Edits to a minibinder against a STAS/SEC14 domain-containing protein

The target is a STAS/SEC14 domain-containing protein from Burkholderiales.

Target sequence: MTKPFPPHGKYKIYCDGRLLVTEVVGPWNVEFIRDWSSAAIPLCEELKSQAPWIAVAMISGSMLATPEAMDALRKVIRNSVQHYGCIAHVLVAEPTVAGRGIVEWAFQKTYDGLSQSAFFDDYESAKAWSLALLASHPKSS

Starting binder sequence: SSEGAEELIDFTKKTDSPSLFSIALQLLLKFGVESQELFDVIVEKIEEFKDYQDPAFLAARAKFYETRARFLRENN

Folding the sequences together gives this model.
């Protein structure tokens, strides 16, 4: 009976140099976090050899996450920092996204104590900040 | 804690989406955001969306009223 299609809340995940970029269209839940994190593992393994690196989430649409999804996301963030060499988590959302203040606040709570974080209106600003941060952190050999 | 109350007030006043409001209410409960001003705005929005019968919303609504009742008793 169960269909094999992934849940709605689409994503694309790719590397832009040492930036792991996820483009996310919400809303999203625990099932999305599980699917996305499984897809991310091979990329994180490759980025680990190039540590440090930075995760960037480009969020569009309606981007509240359920409390259970937020708990799952904290675990993924912790692993990226502790085991894969990630040094920051960056959020990108256009200023016109409804509820942006809640998204920024909720994600600050998610990153708190786990990772340096930053928020930007567009990818170019996020990338500039990320490259500056990486330049201040020598590559591991 | 009242951290996050201003953001939740602003969102709640502006949203026309019962499903997004339901998630915002769940986040309020998860993070323990408490403010008389926020609670008043939420009560009005719950009435606005009284026809929304999603089980997660109904559960969050019930827990919200329990939380509000405790808050009022403790701050009386």
């Amino acid at each position: 009976m169960t269909k094999p299609f992934p849940p709605h809340g689409k994503y694309k995940i790719y590397c832009d140099g040492r930036l792991l970029v996820t483009e996310v269209v919400g809303p999203w839940n625990v099932e999305f976090i599980r699917d996305w994190s499984s897809a991310a593992i091979p990329l994180c393994e490759e980025l680990k050899s190039q540590a440090p690196w930075i995760a960037v989430a480009m969020i569009s649409g309606s981007m509240l996450a359920t409390p259970e999804a937020m708990d799952a996301l904290r675990k993924v963030i912790r692993n990226s920092v502790q085991h894969y060499g990630c040094i920051a988590h960056v959020l990108v959302a256009e200023p016109t996204v409804a509820g942006r203040g809640i998204v920024e606040w909720a994600f600050q709570k998610t990153y708190d104590g786990l990772s340096q974080s930053a928020f930007f209106d567009d990818y170019e600003s996020a990338k500039a900040w990320s490259l500056a941060l990486l330049a201040s952190h020598p590559k591991s050999s | 804690s009242s951290e996050g109350a201003e953001e939740l007030i602003d969102f709640t006043k502006k949203t026309d989406s019962p499903s997004l409001f339901s998630i915002a209410l769940q986040l309020l409960l998860k993070f323990g955001v408490e403010s008389q001003e926020l609670f008043d705005v939420i009560v009005e929005k719950i009435e606005e969306f009284k026809d929304y019968q999603d089980p997660a919303f109904l559960a969050a609504r019930a827990k919200f009223y329990e939380t509000r009742a405790r808050f009022l008793r403790e701050n009386n």

All structures and binding changes described here are computed predictions, and none has been confirmed by measurement.

Trial 1 makes the edit Leu8→Phe in the binder's first helix, and the result is a large predicted gain. Leucine rests against the target's Ile102 alone, whereas phenylalanine also reaches the target's Trp105. The broader aromatic ring probably covers more of this hydrophobic surface. Phe8 is carried forward in the best design so far.

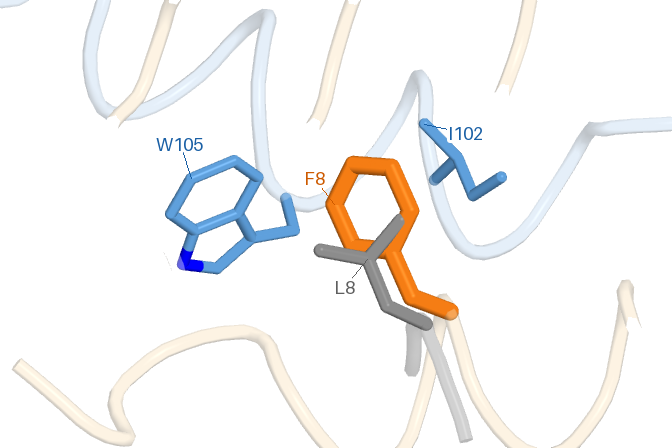
Binder edit Leu8→Phe, with the old side chain in gray, the new one in orange, and the target's Ile102 and Trp105 in blue. These views use one predicted model apiece and draw its polar contacts as dashes; the text follows the consensus of the predictions, so the two can differ.

Trial 2 tries Val33→Trp in a binder loop, and predicted binding is greatly reduced. Valine lies against the target's Trp105, but the variant cannot be placed reliably on the target, so its contacts are unknown. The indole may be too bulky for this spot. Val33 stays.

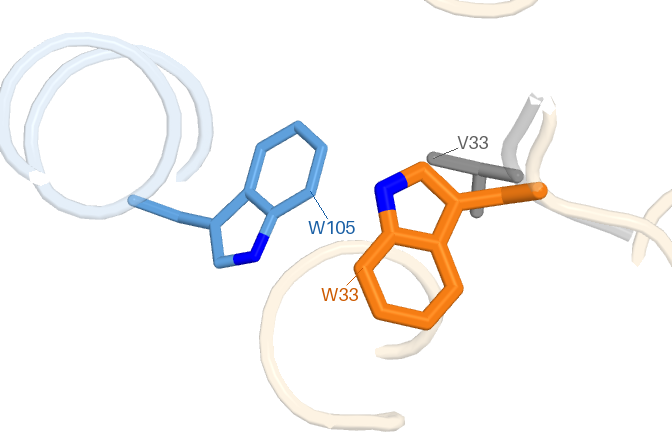
Binder edit Val33→Trp beside the target's Trp105.

In trial 3, Lys30→Phe in the second helix is predicted to weaken binding. Lysine both leans on the target's Pro67 and forms a salt bridge with its Asp71. Phenylalanine keeps only the proline contact, and the binder's Phe11 also loses touch with target Ala98. The missing charge pair is a likely cause, and Lys30 is retained.

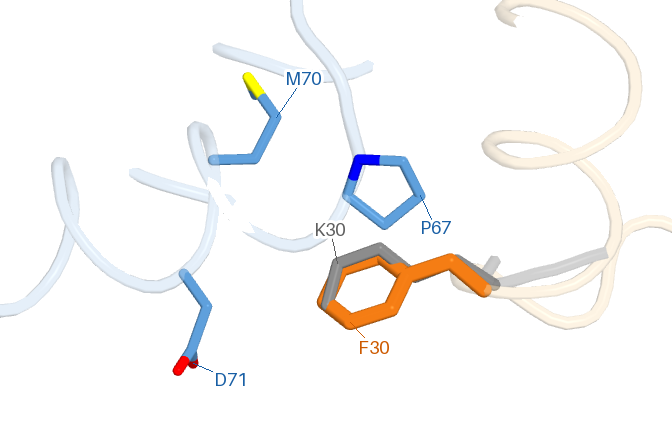
Binder edit Lys30→Phe with the target's Pro67, Met70 and Asp71.

Trial 4 combines Glu3→Leu/Lys30→Phe and gives a large predicted loss. Glu3, in the loop before the first helix, touches target Trp105 and pairs with target Lys109, while leucine only grazes Trp105. Phe30 again gives up the bridge to target Asp71, and binder Ile23 loses target Thr66. The pair fares worse than Lys30→Phe alone, suggesting that Leu3 adds a cost in this setting. Neither edit is kept.

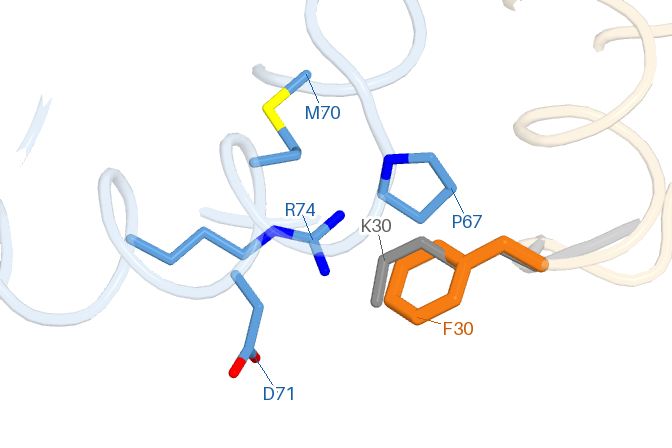
Binder edit Lys30→Phe near the target's Pro67, Met70, Asp71 and Arg74.

With Ile23→Ala in trial 5, the design is much less likely to bind, by the model. From the second helix, isoleucine meets the target's Pro27, Leu64 and Thr66. The alanine variant has no dependable bound structure, plausibly because a lone methyl group cannot fill the space among these loop residues. Ile23 remains.

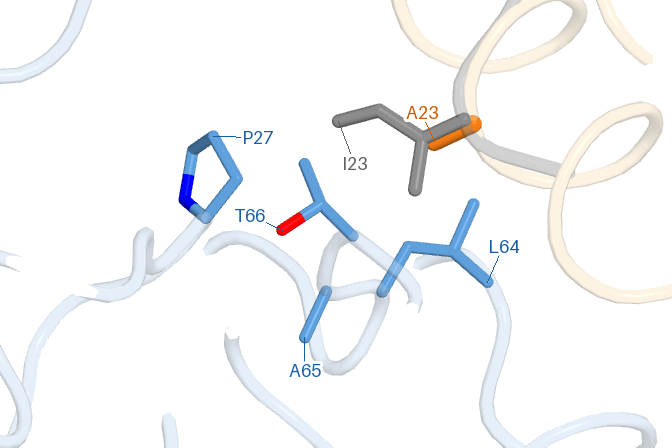
Binder edit Ile23→Ala among the target's Pro27, Leu64, Ala65 and Thr66.

Trial 6 introduces Glu7→Met/Ser19→Leu, and the modelled interface improves. In the first helix, methionine keeps glutamate's contacts with target Gly101 and Ile102, though not with Trp105. In the second, leucine reaches target Phe5, where serine had no lasting partner. Added nonpolar contact may outweigh the accompanying loss of the salt bridge between binder Glu3 and target Lys109, but neither edit can be credited alone. Both join the best design so far.

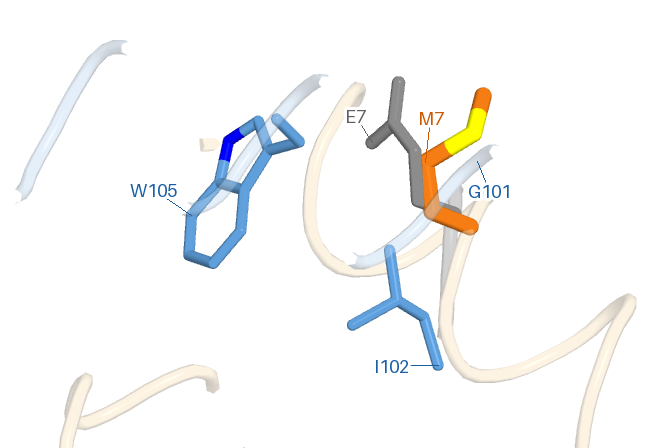
Binder edit Glu7→Met with the target's Gly101, Ile102 and Trp105.

Trial 7 tests Glu3→Val/Phe8→Gln, and predicted binding falls sharply. Valine settles against target Trp105, which Glu3 now only brushes, but glutamine holds neither of Phe8's target partners, Ile102 and Trp105. Elsewhere, binder Ile23 gains target Ala65 and binder Leu20 loses target Ser62. A polar amide seems a poor substitute for the ring on this hydrophobic patch, although the two edits are not separated. Both are dropped.

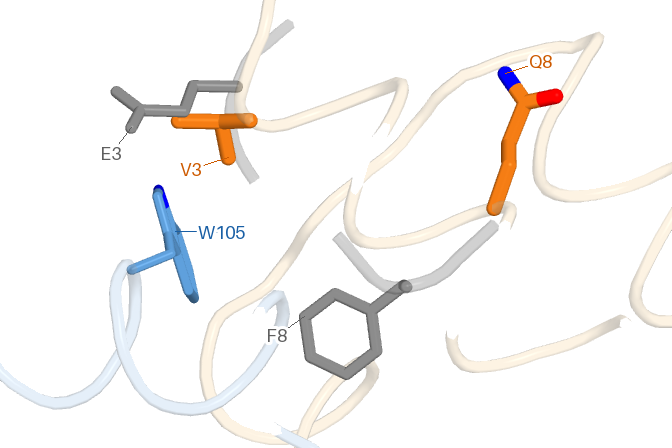
Binder edits Glu3→Val/Phe8→Gln around the target's Trp105, with the old binder laid onto the new pose.

In trial 8, Phe11→Ile/Lys30→Asn/Phe31→Asp brings a large predicted loss. Beforehand, Phe11 in the first helix contacts the target's Leu64, Ala98, Gly99 and Ile102, and Phe31 in the second contacts its Met70, Trp105, Ala106 and Lys109. No trustworthy complex emerges for the variant. Removing both rings along with Lys30's bridge to target Asp71 probably strips away too much of the interface, and the edits are discarded.

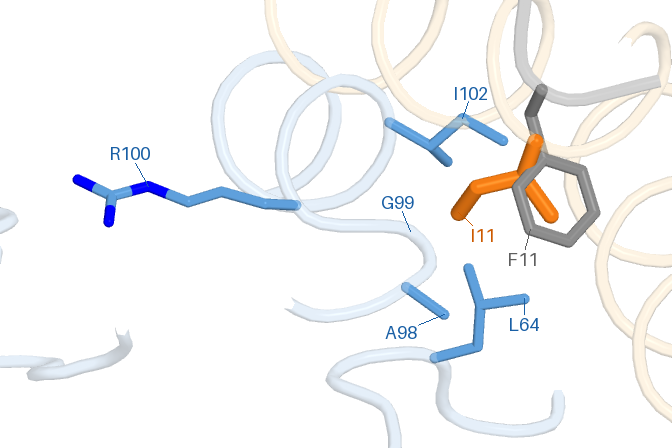
Binder edit Phe11→Ile near the target's Leu64, Ala98, Gly99 and Ile102, with the variant laid onto the earlier design's pose.

Trial 9 makes Gly4→Tyr/Gln26→Val, leaving the design far less likely to bind, by the model. Gly4, in the opening loop, skims target Trp105, and Gln26, in the second helix, rests on target Pro67. The variant's placement is too uncertain for contacts to explain the result. Tyrosine might crowd the interface, or the branched valine might suit the helix poorly. Neither is adopted.

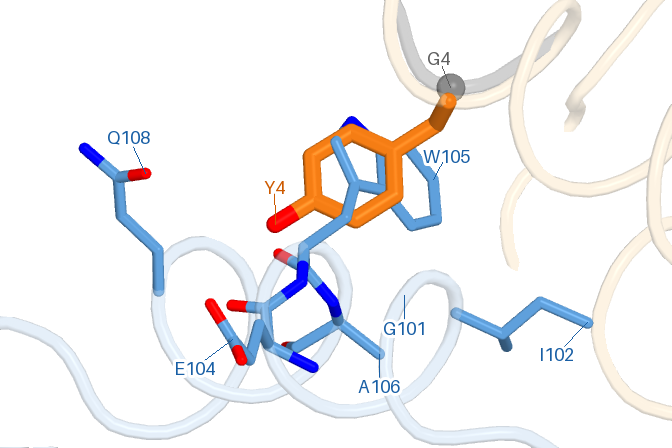
Binder edit Gly4→Tyr near the target's Gly101, Glu104, Trp105 and Gln108, with the variant laid onto the earlier design's pose.

With Gly4→Leu/Met7→Ala/Asp54→Asn in trial 10, the modelled interface deteriorates markedly. Leu4 now lies against target Trp105, but the binder's Phe8 and Val33 both lose that residue. Ala7 still touches target Gly101 and Ile102, and binder loop position 54 has no stable target contact in either form. Leucine may displace better partners of the tryptophan, though its effect is not isolated. The best design so far stands.

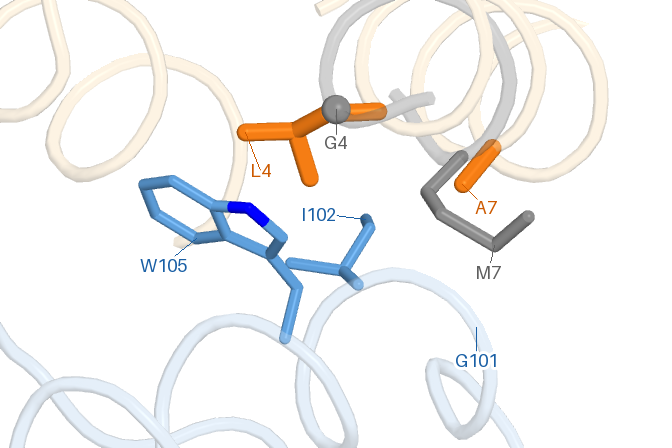
Binder edits Gly4→Leu/Met7→Ala with the target's Gly101, Ile102 and Trp105.

Trial 11, Phe8→Tyr, is predicted to weaken binding greatly. Tyrosine touches the same target residues as phenylalanine, Ile102 and Trp105, so the contacts do not explain the loss. One possibility is that the added hydroxyl gives up water without finding a hydrogen-bond partner. Phe8 stays.

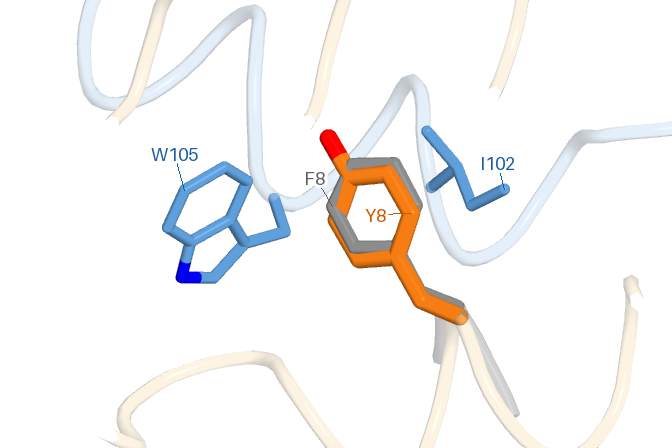
Binder edit Phe8→Tyr beside the target's Ile102 and Trp105.

Trial 12 restores the starting residue with Phe8→Leu, at a large predicted loss. Leucine keeps target Ile102 but no longer reaches target Trp105. This mirrors trial 1 and supports the idea that position 8 benefits from a nonpolar ring spanning both residues. The edit is not kept.

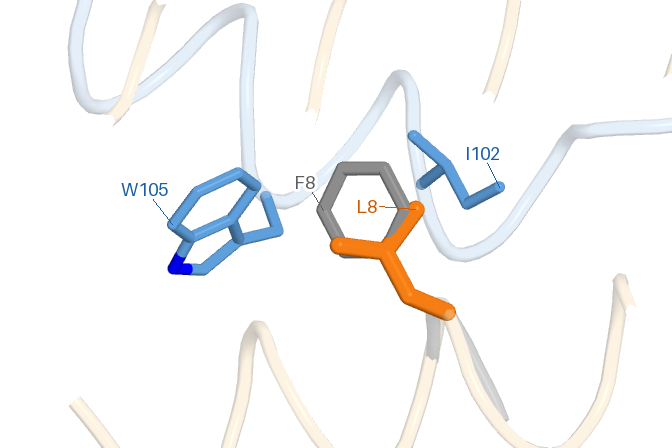
Binder edit Phe8→Leu beside the target's Ile102 and Trp105.

Trial 13 applies Phe11→Ile alone, and predicted binding is strongly reduced. Isoleucine retains the target's Leu64 and Ile102 but loses its loop residues Ala98 and Gly99. Binder Glu3 gains a hydrogen bond to target Trp105 and a salt bridge with target Lys109, and binder Met7 also reaches Trp105. These additions apparently cannot replace the ring's reach into the loop, so Phe11 remains.

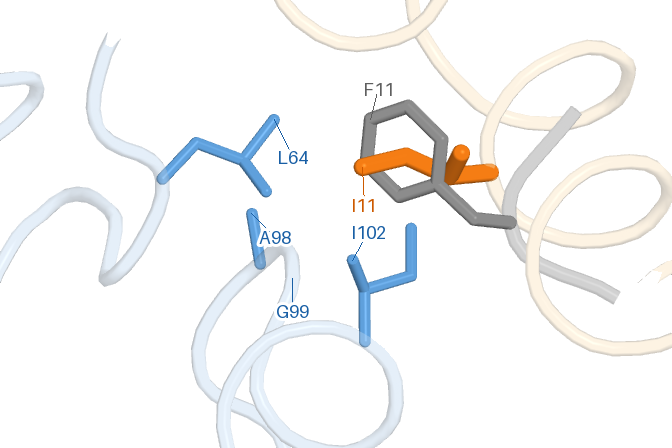
Binder edit Phe11→Ile among the target's Leu64, Ala98, Gly99 and Ile102.

In trial 14, Leu20→His/Phe31→Trp, both in the second helix, gives a predicted loss. Histidine keeps leucine's contacts with target Pro27 and Ser62 but loses Leu64. Tryptophan stays on target Trp105 and Ala106 while giving up Met70 and Lys109, so a larger ring need not reach more partners. Although binder Ile23 picks up target Ala65, poorer fit at either edited site could account for the outcome. Both edits are set aside.

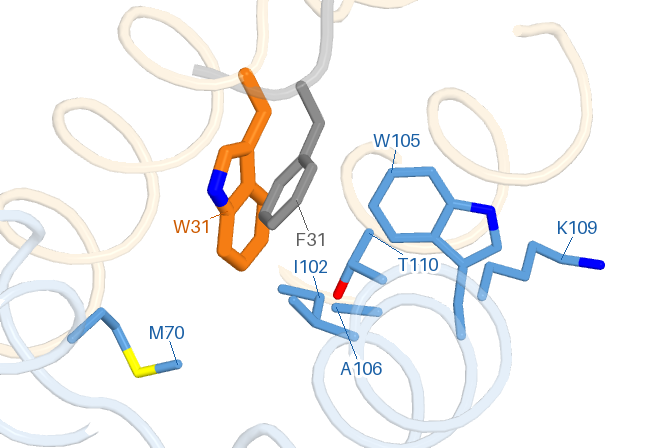
Binder edit Phe31→Trp with the target's Met70, Trp105, Ala106 and Lys109.

Trial 15 pairs Phe8→Tyr/Asp54→Val, and the modelled interface deteriorates severely. This time tyrosine touches target Ile102 without Trp105, and binder Met7 loses Ile102. Binder position 54 again has no consistent target partner. Tyr8 alone was already very costly in trial 11, so it may be enough to explain this result. Neither edit goes forward.

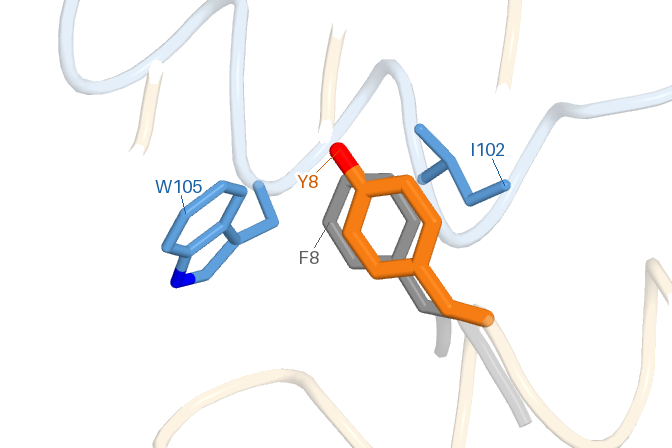
Binder edit Phe8→Tyr with the target's Ile102 and Trp105.

After Leu19→Met in trial 16, predicted binding is essentially unchanged. Leucine contacts target Phe5, whereas methionine contacts target Pro27. One nonpolar contact appears to be traded for another of similar worth, and the best design so far keeps Leu19.

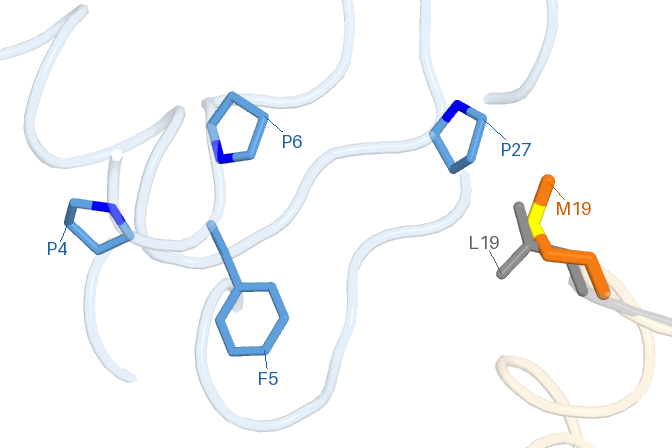
Binder edit Leu19→Met near the target's Pro4, Phe5, Pro6 and Pro27.

Trial 17 tries Phe31→Tyr, which is predicted to weaken binding. Tyrosine holds on to the target's Trp105, Ala106 and Lys109 but loses its Met70. The polar hydroxyl may be poorly accommodated here, shifting the ring away from the methionine. Phe31 is retained.

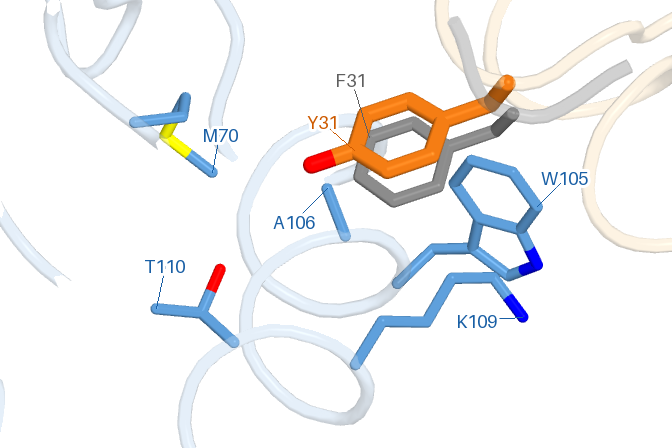
Binder edit Phe31→Tyr among the target's Met70, Trp105, Ala106 and Lys109.

Trial 18 makes Met7→Pro/Leu19→Glu/Leu20→Asn, and predicted binding is improved. Proline keeps the contacts with target Gly101 and Ile102, and is probably tolerated because it sits near the start of its helix. Glu19 gives up target Phe5 and only brushes Pro27. Asn20 loses target Pro27 but stays against Leu64 and forms a hydrogen bond to Ser62, while binder Glu3 regains its salt bridge with target Lys109. These polar pairings may underlie the gain, but no edit is tested alone. All three are carried forward.

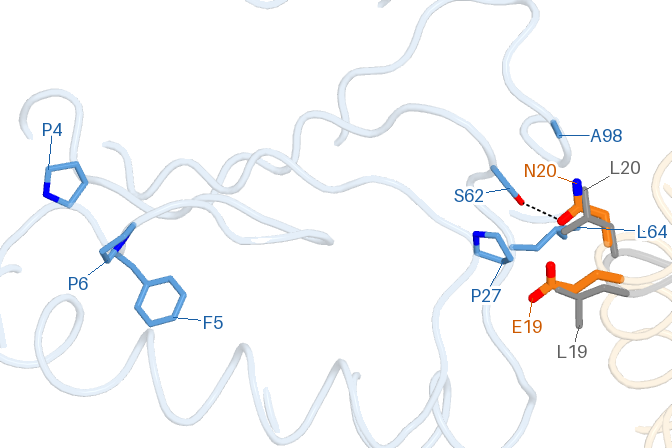
Binder edits Leu19→Glu/Leu20→Asn near the target's Phe5, Pro27, Ser62 and Leu64.

The design from trial 18 is the best overall. It differs from the start by Glu7→Pro/Leu8→Phe/Ser19→Glu/Leu20→Asn, its predicted binding is greatly improved, and its interface is modelled with confidence.

Final binder sequence: SSEGAEPFIDFTKKTDSPENFSIALQLLLKFGVESQELFDVIVEKIEEFKDYQDPAFLAARAKFYETRARFLRENN

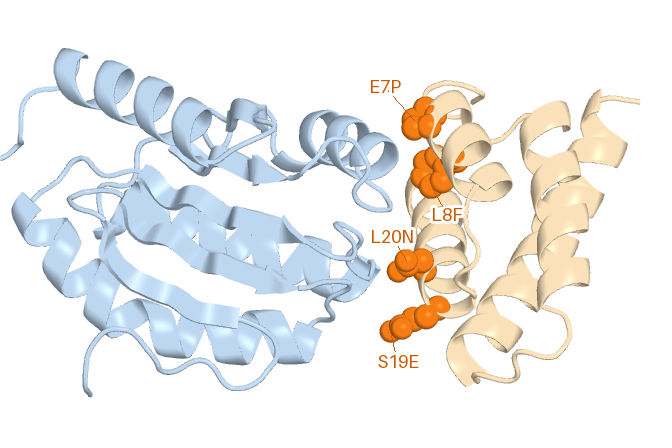
The whole final complex, with the target in pale blue, the binder in pale orange, and the side chains that differ from the start as orange spheres.

Against this target, the predictions favor a hydrophobic interface built around three binder phenylalanines. Phe8 spans target Ile102 and Trp105, Phe11 reaches from target Leu64 and Ile102 to Ala98 and Gly99, and Phe31 lies on target Trp105, Ala106 and Lys109. Every variant that replaces one of these rings fares worse, even with tyrosine at position 8 or 31. Binder position 23 appears to need a substantial nonpolar side chain such as isoleucine, while Gln26 and Leu27 add contacts with target Pro67.

Around that core, the predictions favor polar side chains that have a partner. The clearest case is binder Lys30 with target Asp71. Binder Asn20 with target Ser62 and binder Glu3 with target Lys109 also feature in the best design, though their separate worth is unknown. Binder positions 7 and 19 accept quite different side chains. The predictions argue against shrinking Ile23 to alanine, trading Lys30's charge for a ring, or enlarging Val33 to tryptophan, and, less certainly, against a bulky residue at binder position 4 beside the target's Trp105.